# Side-chain replacements in a nanobody against sucrose-6-phosphate hydrolase

Target, sucrose-6-phosphate hydrolase from Bacillota (possibly one domain): MRQWTRQERYRILHDPQELWDMHEKISKSNYRQSFHIQPITGLLNDPNGFVWHDNKWHLFYQWCPWGAVHGLKYWYHIVSKDLVTWKNLGVCIMPDREYDNKGAYSGSAMPIGDSLYLYYTGNHRDEDWTRRSYTCLAKLKDDGWVEKYPLPLFGPNPKYSEHQRDPKIFM

Starting nanobody binder, numbered sequentially along the chain: DVQLQESGGGLVQAGGSLRLSCAASGSLSHYESVGWWRQAPGKEREFVARINIDGGTLLADSVKGRFTISIDSAENTLALQMNRLKPEDTAVYYCFARFSRDYWGQGTQVTVSS

Predicted structure:
């Protein structure tokens, strides 16, 4: 197989048929899963939220549709009434804004009143690939899709800066 | 992009039934959500029903018990069976498919006379 370019790994997935074609190639010899079930095993190692809301458990996790190739990240959403049987609600956060144009990274889910809010890190890359990150907010709607706030809550977030090798800095 | 085309709209008396159909150019079962919204004159578009990718359904409270939504995977069509229609159900009905964004059909008029 040819090598994937960076642009190919980080492109937005608009057509679900393309994902299903790729998924079929990978799973051809062992068909036992559907699209709405398969990502859960690979992505449960990076959960973004686990919360009781509206008489069900909600689990949100990062999903990269390109498989073993590091690339564009989404949030996937599953629900359960009993923590045993899970319904797959699909992609709920898509990197479709300028502030998250190269991925929806880690975050959390928080019930506030009758609503469930999703806080996440928007990963942005400039044309020269300079990274900027933002703290972003979305609200879960009744149809299981999210409504993003039009602007991030904070950002660009400061670059990591620390002197963890000198404990005397911490009183 | 998926192309969506509604059919089956028309004029029906209150208490009657109507079946809407939506033909799609791509596999409907591969979308995160497929369903129906409606817009009455002078009102905002409102949710009617959807089918999730795992086959589960969600209906608006105003249509529960009266409307049924289904996919025929062999024909790749989405259907809305509307029973016990009321004048309040009068609207343009839109088929939609959602994956990373919403795709909409052209709409079909449903008119329920009293």

All structures and binding effects below came from computation rather than measurement.

## Trial 1: F99L

The starting design, the first reference, had no reliable pose, so the contacts of Phe99 in its CDR3 were unknown. F99L likely made it a far tighter binder. Leu99 packed against the target's Leu13, His14, Asp15, Pro16 and Leu19, where a loop enters a helix. A smaller, branched hydrophobe may have fitted there better than a rigid ring. This variant became the reference.

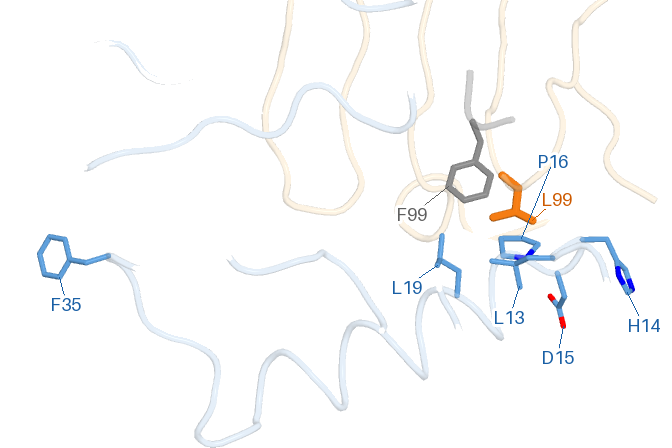
F99L beside target residues Leu13 to Pro16 and Leu19, with the old side chain gray, the new one orange and the target's residues blue. Throughout, dashed lines are the polar contacts of just the one model drawn; the text goes by what most predictions agree on, which may be fewer bonds.

## Trial 2: E32D

Glu32 in CDR1 packed against target Tyr76 and Val91, hydrogen-bonding to Tyr76 and the Val91 backbone. Bearing E32D, the binder was predicted to bind more strongly. Asp32 kept these contacts and added target Gly90, while binder Asn52 and Asp54 gained contacts with target Leu89 and Asn88. The shorter side chain may have let this strand sit closer. The replacement entered the reference.

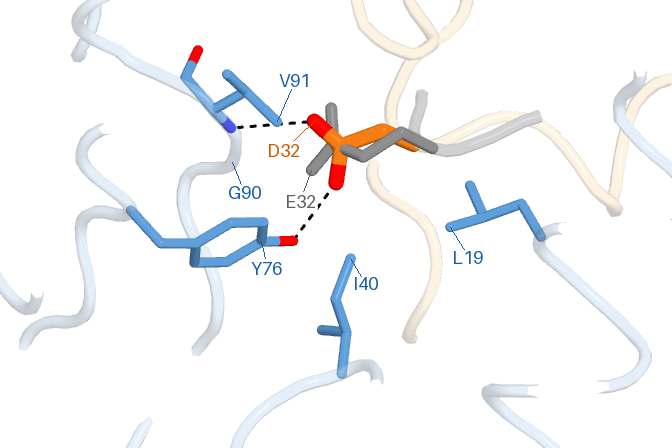
E32D with target Tyr76, Gly90 and Val91.

## Trial 3: G56V

Gly56 in CDR2 made no lasting contact with the target. With G56V in place, predicted engagement was far worse than for the reference. Val56 reached target Lys87 and CDR3 gained hydrogen bonds to target His14, but binder His30, Asp32 and Ile53 lost packing against Pro16, Val91 and Trp20, respectively. The added bulk may have unsettled this particular binding arrangement. Gly56 stayed.

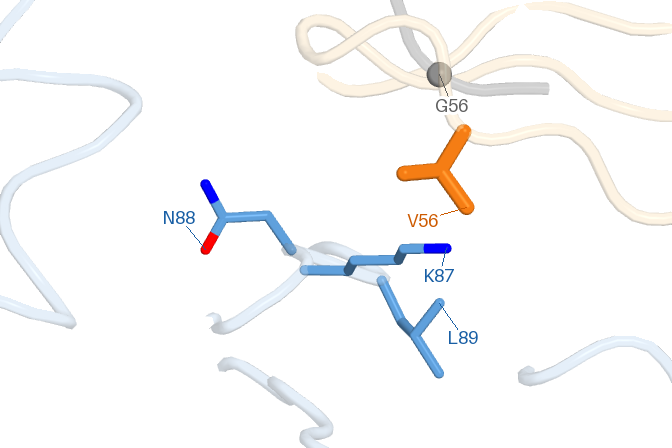
G56V with target Lys87, Asn88 and Leu89.

## Trial 4: I53Q

Ile53 in CDR2 lay against Leu19, Trp20 and His23 of the target helix. I53Q likely made the binder far looser than the reference, and no dependable pose emerged. A polar amide was probably a poor partner for this largely nonpolar helix face. Ile53 was retained.

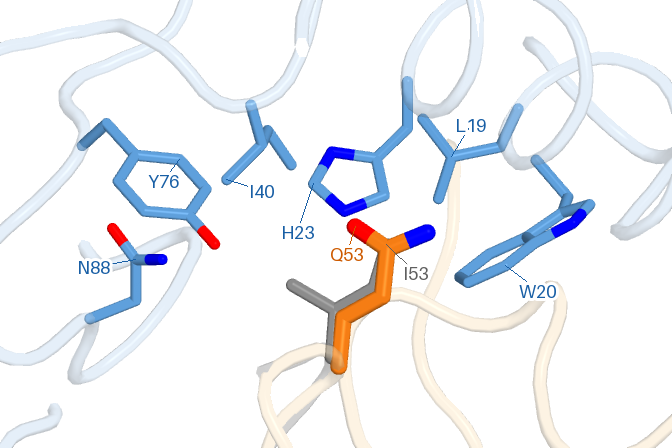
I53Q, laid onto the reference pose, with target Leu19, Trp20 and His23.

## Trial 5: S100W

Ser100 in CDR3 touched target Leu13 and Tyr74, hydrogen-bonding to the backbone of the former and to the latter. Bearing S100W, the binder was predicted to bind much less strongly. Its placement became uncertain, perhaps because the indole removed the hydroxyl and needed more room than was available. The reference was unchanged.

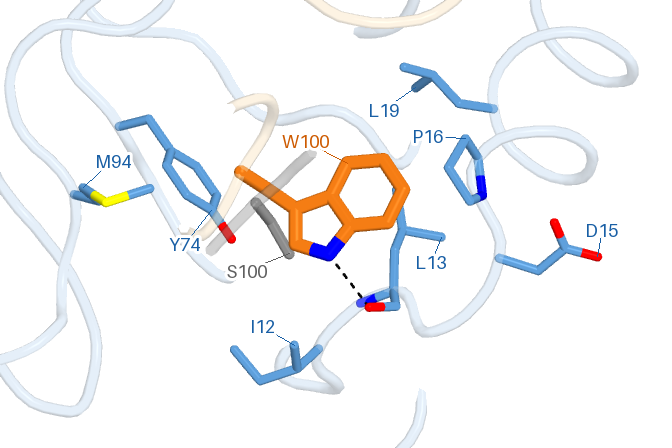
S100W with target Ile12, Leu13 and Tyr74.

## Trial 6: R50V and R98K

Arg50 in CDR2 hydrogen-bonded to the target backbone at Leu89 and Asp143 and rested on Trp145. Arg98 in CDR3 bonded to the Val91 backbone and packed against Val91, Met94 and Trp145. With R50V and R98K in place, modelled engagement was far worse than for the reference, and no pose could be trusted. Losing the guanidinium groups plausibly cost backbone bonds, but neither replacement could be blamed individually. Both arginines stayed.

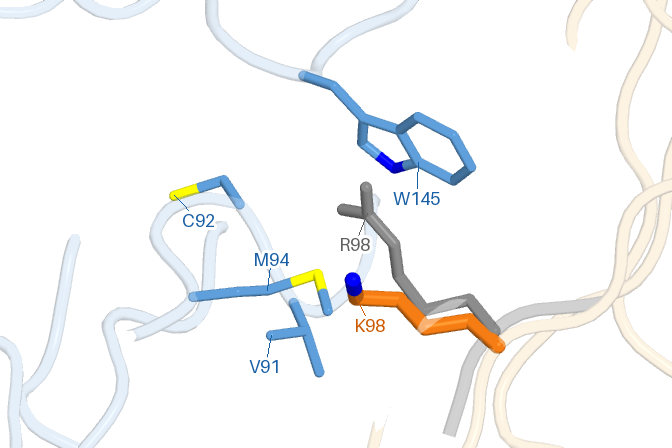
R98K, laid onto the reference pose, with target Val91, Met94 and Trp145.

## Trial 7: R98H

Binder Arg98, which spanned target Val91, Met94 and Trp145, was next replaced alone. R98H likely made the binder far looser than the reference. His98 kept only Trp145, and binder Asp32 lost several contacts, although Ser100 gained target His14. Histidine probably lacked the reach of arginine. The replacement was dropped.

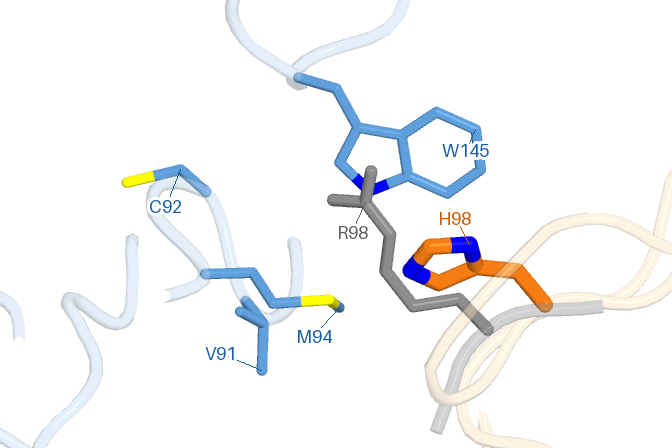
R98H with target Val91, Met94 and Trp145.

## Trial 8: D54E

Asp54 in CDR2 packed against target Asn88 and hydrogen-bonded to its side chain and backbone. Bearing D54E, the binder was expected to bind much less strongly. Glu54 still bonded to Asn88 and reached target His23 and Ile40, but lost the backbone bond, while binder Asp32 and Arg98 also lost contacts. Moving the carboxylate outward may have disturbed the neighboring polar network. Asp54 was kept.

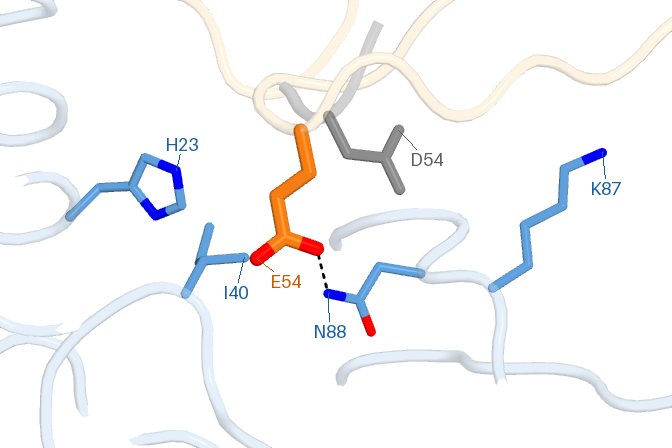
D54E with target His23, Ile40 and Asn88.

## Trial 9: R50V and I53V

In CDR2, Arg50 bridged the target's Leu89 and Asp143 backbones, and Ile53 covered Leu19, Trp20 and His23. With R50V and I53V in place, predicted engagement was far worse than for the reference. No reliable pose remained. Lost hydrogen bonding, reduced helix coverage or both could have been responsible. Neither replacement was kept.

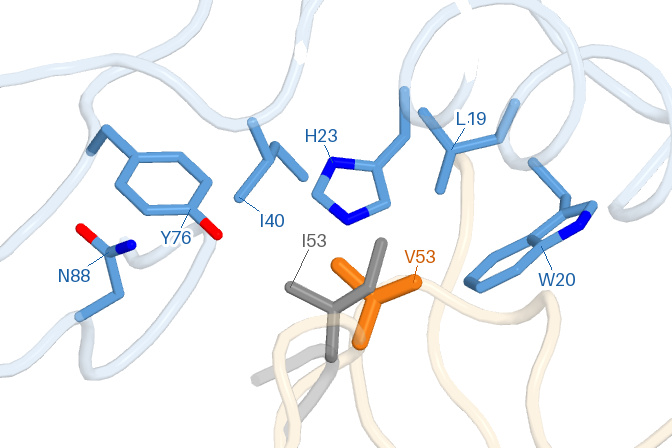
I53V with target Leu19, Trp20 and His23.

## Trial 10: L58V

Leu58 in CDR2 rested against target Asp143. L58V likely made the binder looser than the reference. Val58 only grazed target Lys87, Leu89 and Asp143, and binder Asn52, Asp54 and Ser100 each lost a contact. Valine was probably too short to pack firmly against the Asp143 loop. Leu58 remained.

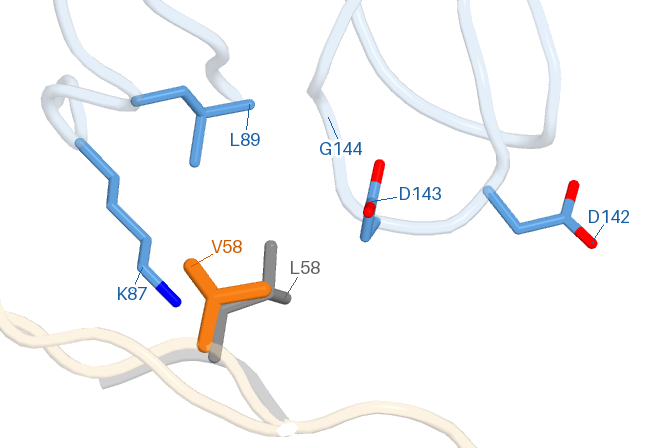
L58V with target Lys87, Leu89 and Asp143.

## Trial 11: D32F and G56V

Binder Asp32 contacted target Tyr76, Gly90 and Val91, with hydrogen bonds to Tyr76 and the Val91 backbone, whereas Gly56 had no steady partner. Bearing D32F and G56V, the binder was predicted to bind more strongly than the reference.

Phe32 traded those bonds for packing against target Leu13, Leu19, Trp63, Tyr74, Val91 and Trp145, while Val56 merely brushed Asn88 and Leu89. Binder framework residues Trp37 and Phe47 gained target Asp143 and Asp142, although some contacts elsewhere disappeared. G56V alone had fared far worse on the same reference, so the gain was attributable to Phe32, probably through filling a hydrophobic pocket. Whether Val56 helped alongside it was unresolved. Both entered the reference.

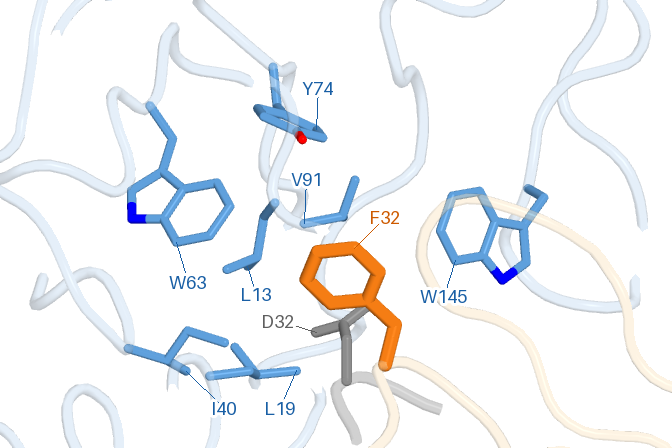
D32F with target Leu13, Leu19, Trp63, Tyr74, Val91 and Trp145.

## Trial 12: V56I and L58F

In CDR2, Val56 lightly touched target Asn88 and Leu89, and Leu58 packed against Asp143. With V56I and L58F in place, modelled engagement was worse than for the reference. Ile56 packed against target Lys87 and Leu89, and Phe58 against Leu89, Asp143 and Gly144. However, the pose shifted, and binder Phe32 exchanged target Leu13, Tyr74 and Trp145 for Tyr76 and Gly90. The combined bulk may have levered it out of position. Both replacements were dropped.

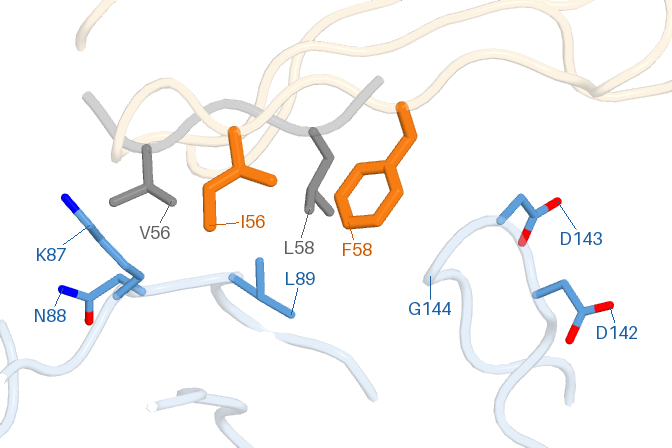
V56I and L58F with target Lys87, Leu89, Asp143 and Gly144.

## Trial 13: Y31E

Tyr31 in CDR1 packed against Pro16 of the target helix. Y31E likely made the binder far looser than the reference. Glu31 hardly reached Pro16, and binder Phe32 lost target Tyr74 and Trp145 as other contacts rearranged. Aromatic rings pack well on proline, and a carboxylate probably could not supply that support. Tyr31 stayed.

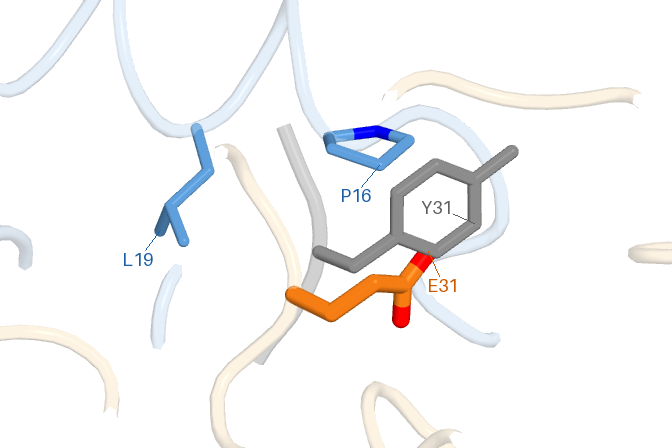
Y31E with target Pro16 and Leu19.

## Trial 14: F32Y

Binder Phe32 sat among target Leu13, Leu19, Trp63, Tyr74, Val91 and Trp145. Bearing F32Y, the binder was predicted to bind less strongly. Tyr32 gained target Ile40 but lost Tyr74 and Trp145, and binder Asn52 and Asp54 lost contacts with Asn88. The hydroxyl, with no hydrogen bond to the target, may have forced the ring into a poorer position. Phe32 was retained.

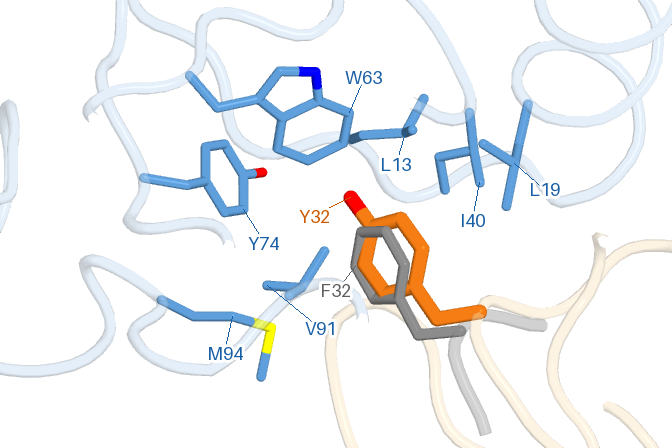
F32Y with target Leu13, Leu19, Ile40, Trp63, Tyr74 and Val91.

## Trial 15: I53S

Binder Ile53 still covered target Leu19, Trp20 and His23. With I53S in place, predicted engagement was far worse than for the reference. Ser53 left the helix and only skimmed target Asn88, the pose moved, and binder Phe32 lost part of its pocket. Together with I53Q, this suggested that the helix needed a substantial nonpolar partner. The reference stood.

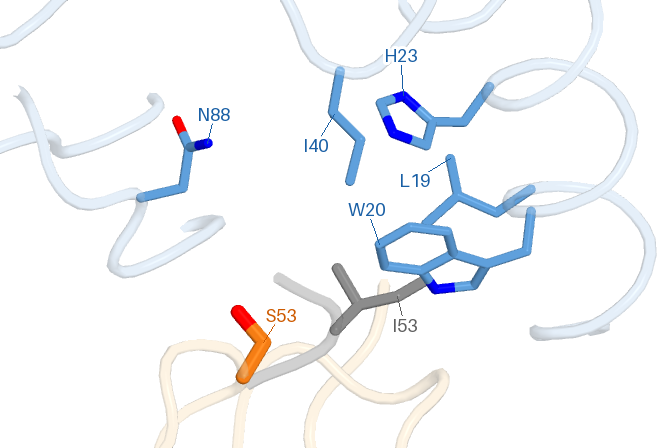
I53S with target Leu19, Trp20, His23 and Asn88.

## Trial 16: D54W

By this stage, binder Asp54 hydrogen-bonded to target His23, Tyr76 and Asn88 and packed against Asn88. D54W likely left the binder neither appreciably tighter nor looser than the reference. Trp54 kept a bond to Tyr76 and packed against target His23, His36, Tyr76 and Asn88, while binder Leu99 lost Leu13. Broader packing may have offset the missing bonds, so size alone did not explain the D54E result, obtained on an earlier reference. Asp54 stayed.

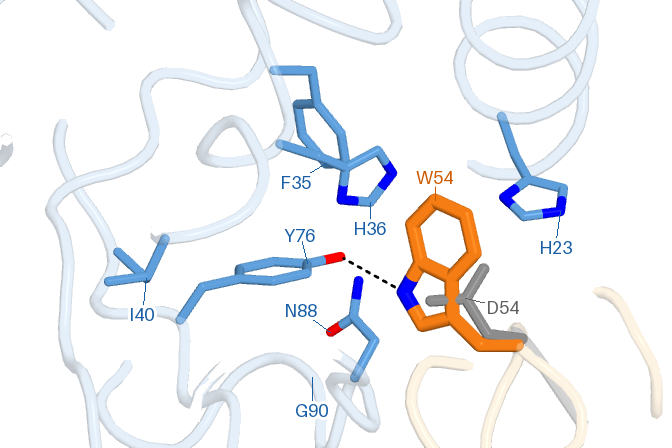
D54W with target His23, His36, Tyr76 and Asn88.

## Trial 17: R50Y

Binder Arg50 now hydrogen-bonded to the backbone of target Leu89. Bearing R50Y, the binder was predicted to bind much less strongly. Tyr50 bonded to the target's Asp143 backbone instead, the pose shifted, and binder Phe32 lost Leu13, Tyr74 and Trp145. The rigid ring apparently could not reproduce arginine's hold on the strand. The replacement was dropped.

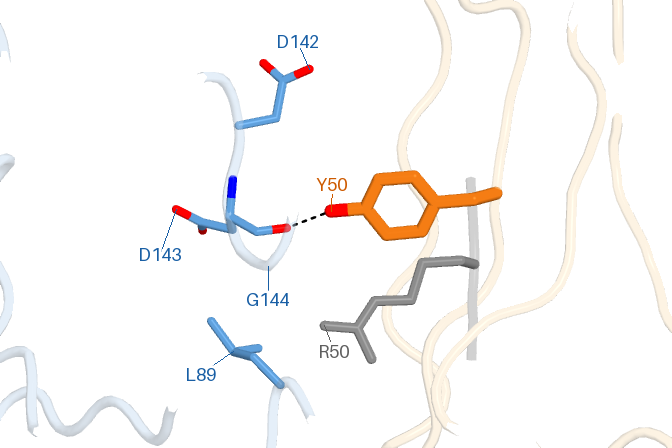
R50Y with target Leu89, Asp142, Asp143 and Gly144.

## The resulting design

The best design came from trial 11 and differed from the start by E32F, G56V and F99L. It had a confidently modelled interface and far stronger predicted binding than the starting nanobody.

Final sequence: DVQLQESGGGLVQAGGSLRLSCAASGSLSHYFSVGWWRQAPGKEREFVARINIDGVTLLADSVKGRFTISIDSAENTLALQMNRLKPEDTAVYYCFARLSRDYWGQGTQVTVSS

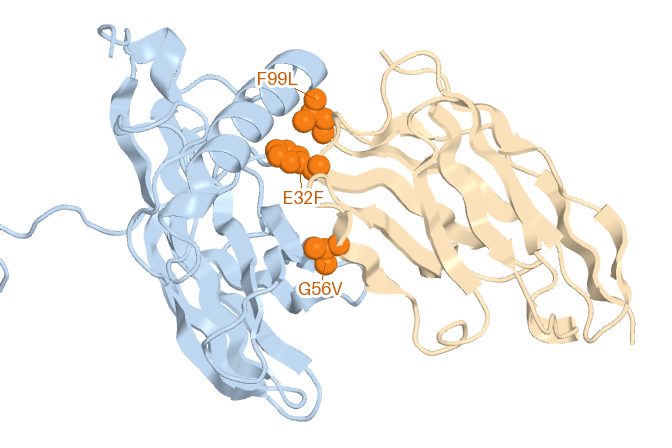
The final complex, with the target pale blue, the binder pale orange and side chains differing from the start as orange spheres.

## What the predictions favored at this target

The predictions favored nonpolar packing at the center of the interface. Binder Phe32 occupied the pocket formed by target Leu13, Leu19, Trp63, Tyr74, Val91 and Trp145, and was preferred to acids or tyrosine. Binder Leu99 covered the target's Leu13 to Pro16 stretch, while Tyr31 and Ile53 supplied aromatic and aliphatic partners for the adjoining helix.

Around this core, the favored binder residues were Arg50 for bonding to the target's Leu89 backbone, Arg98 for reaching Met94 and Trp145, a small Ser100 beside His14, and Leu58 against Asp143. Position 54 accepted aspartate or tryptophan near target His23, Tyr76 and Asn88, whereas glutamate fared poorly in the one background tried.

The predictions argued against polar replacements at binder positions 31 and 53, removal of either arginine, tryptophan at 100, valine at 58, and enlarging 56 and 58 together. Val56 was acceptable only alongside Phe32. New peripheral contacts did not compensate when Phe32 slipped within its pocket.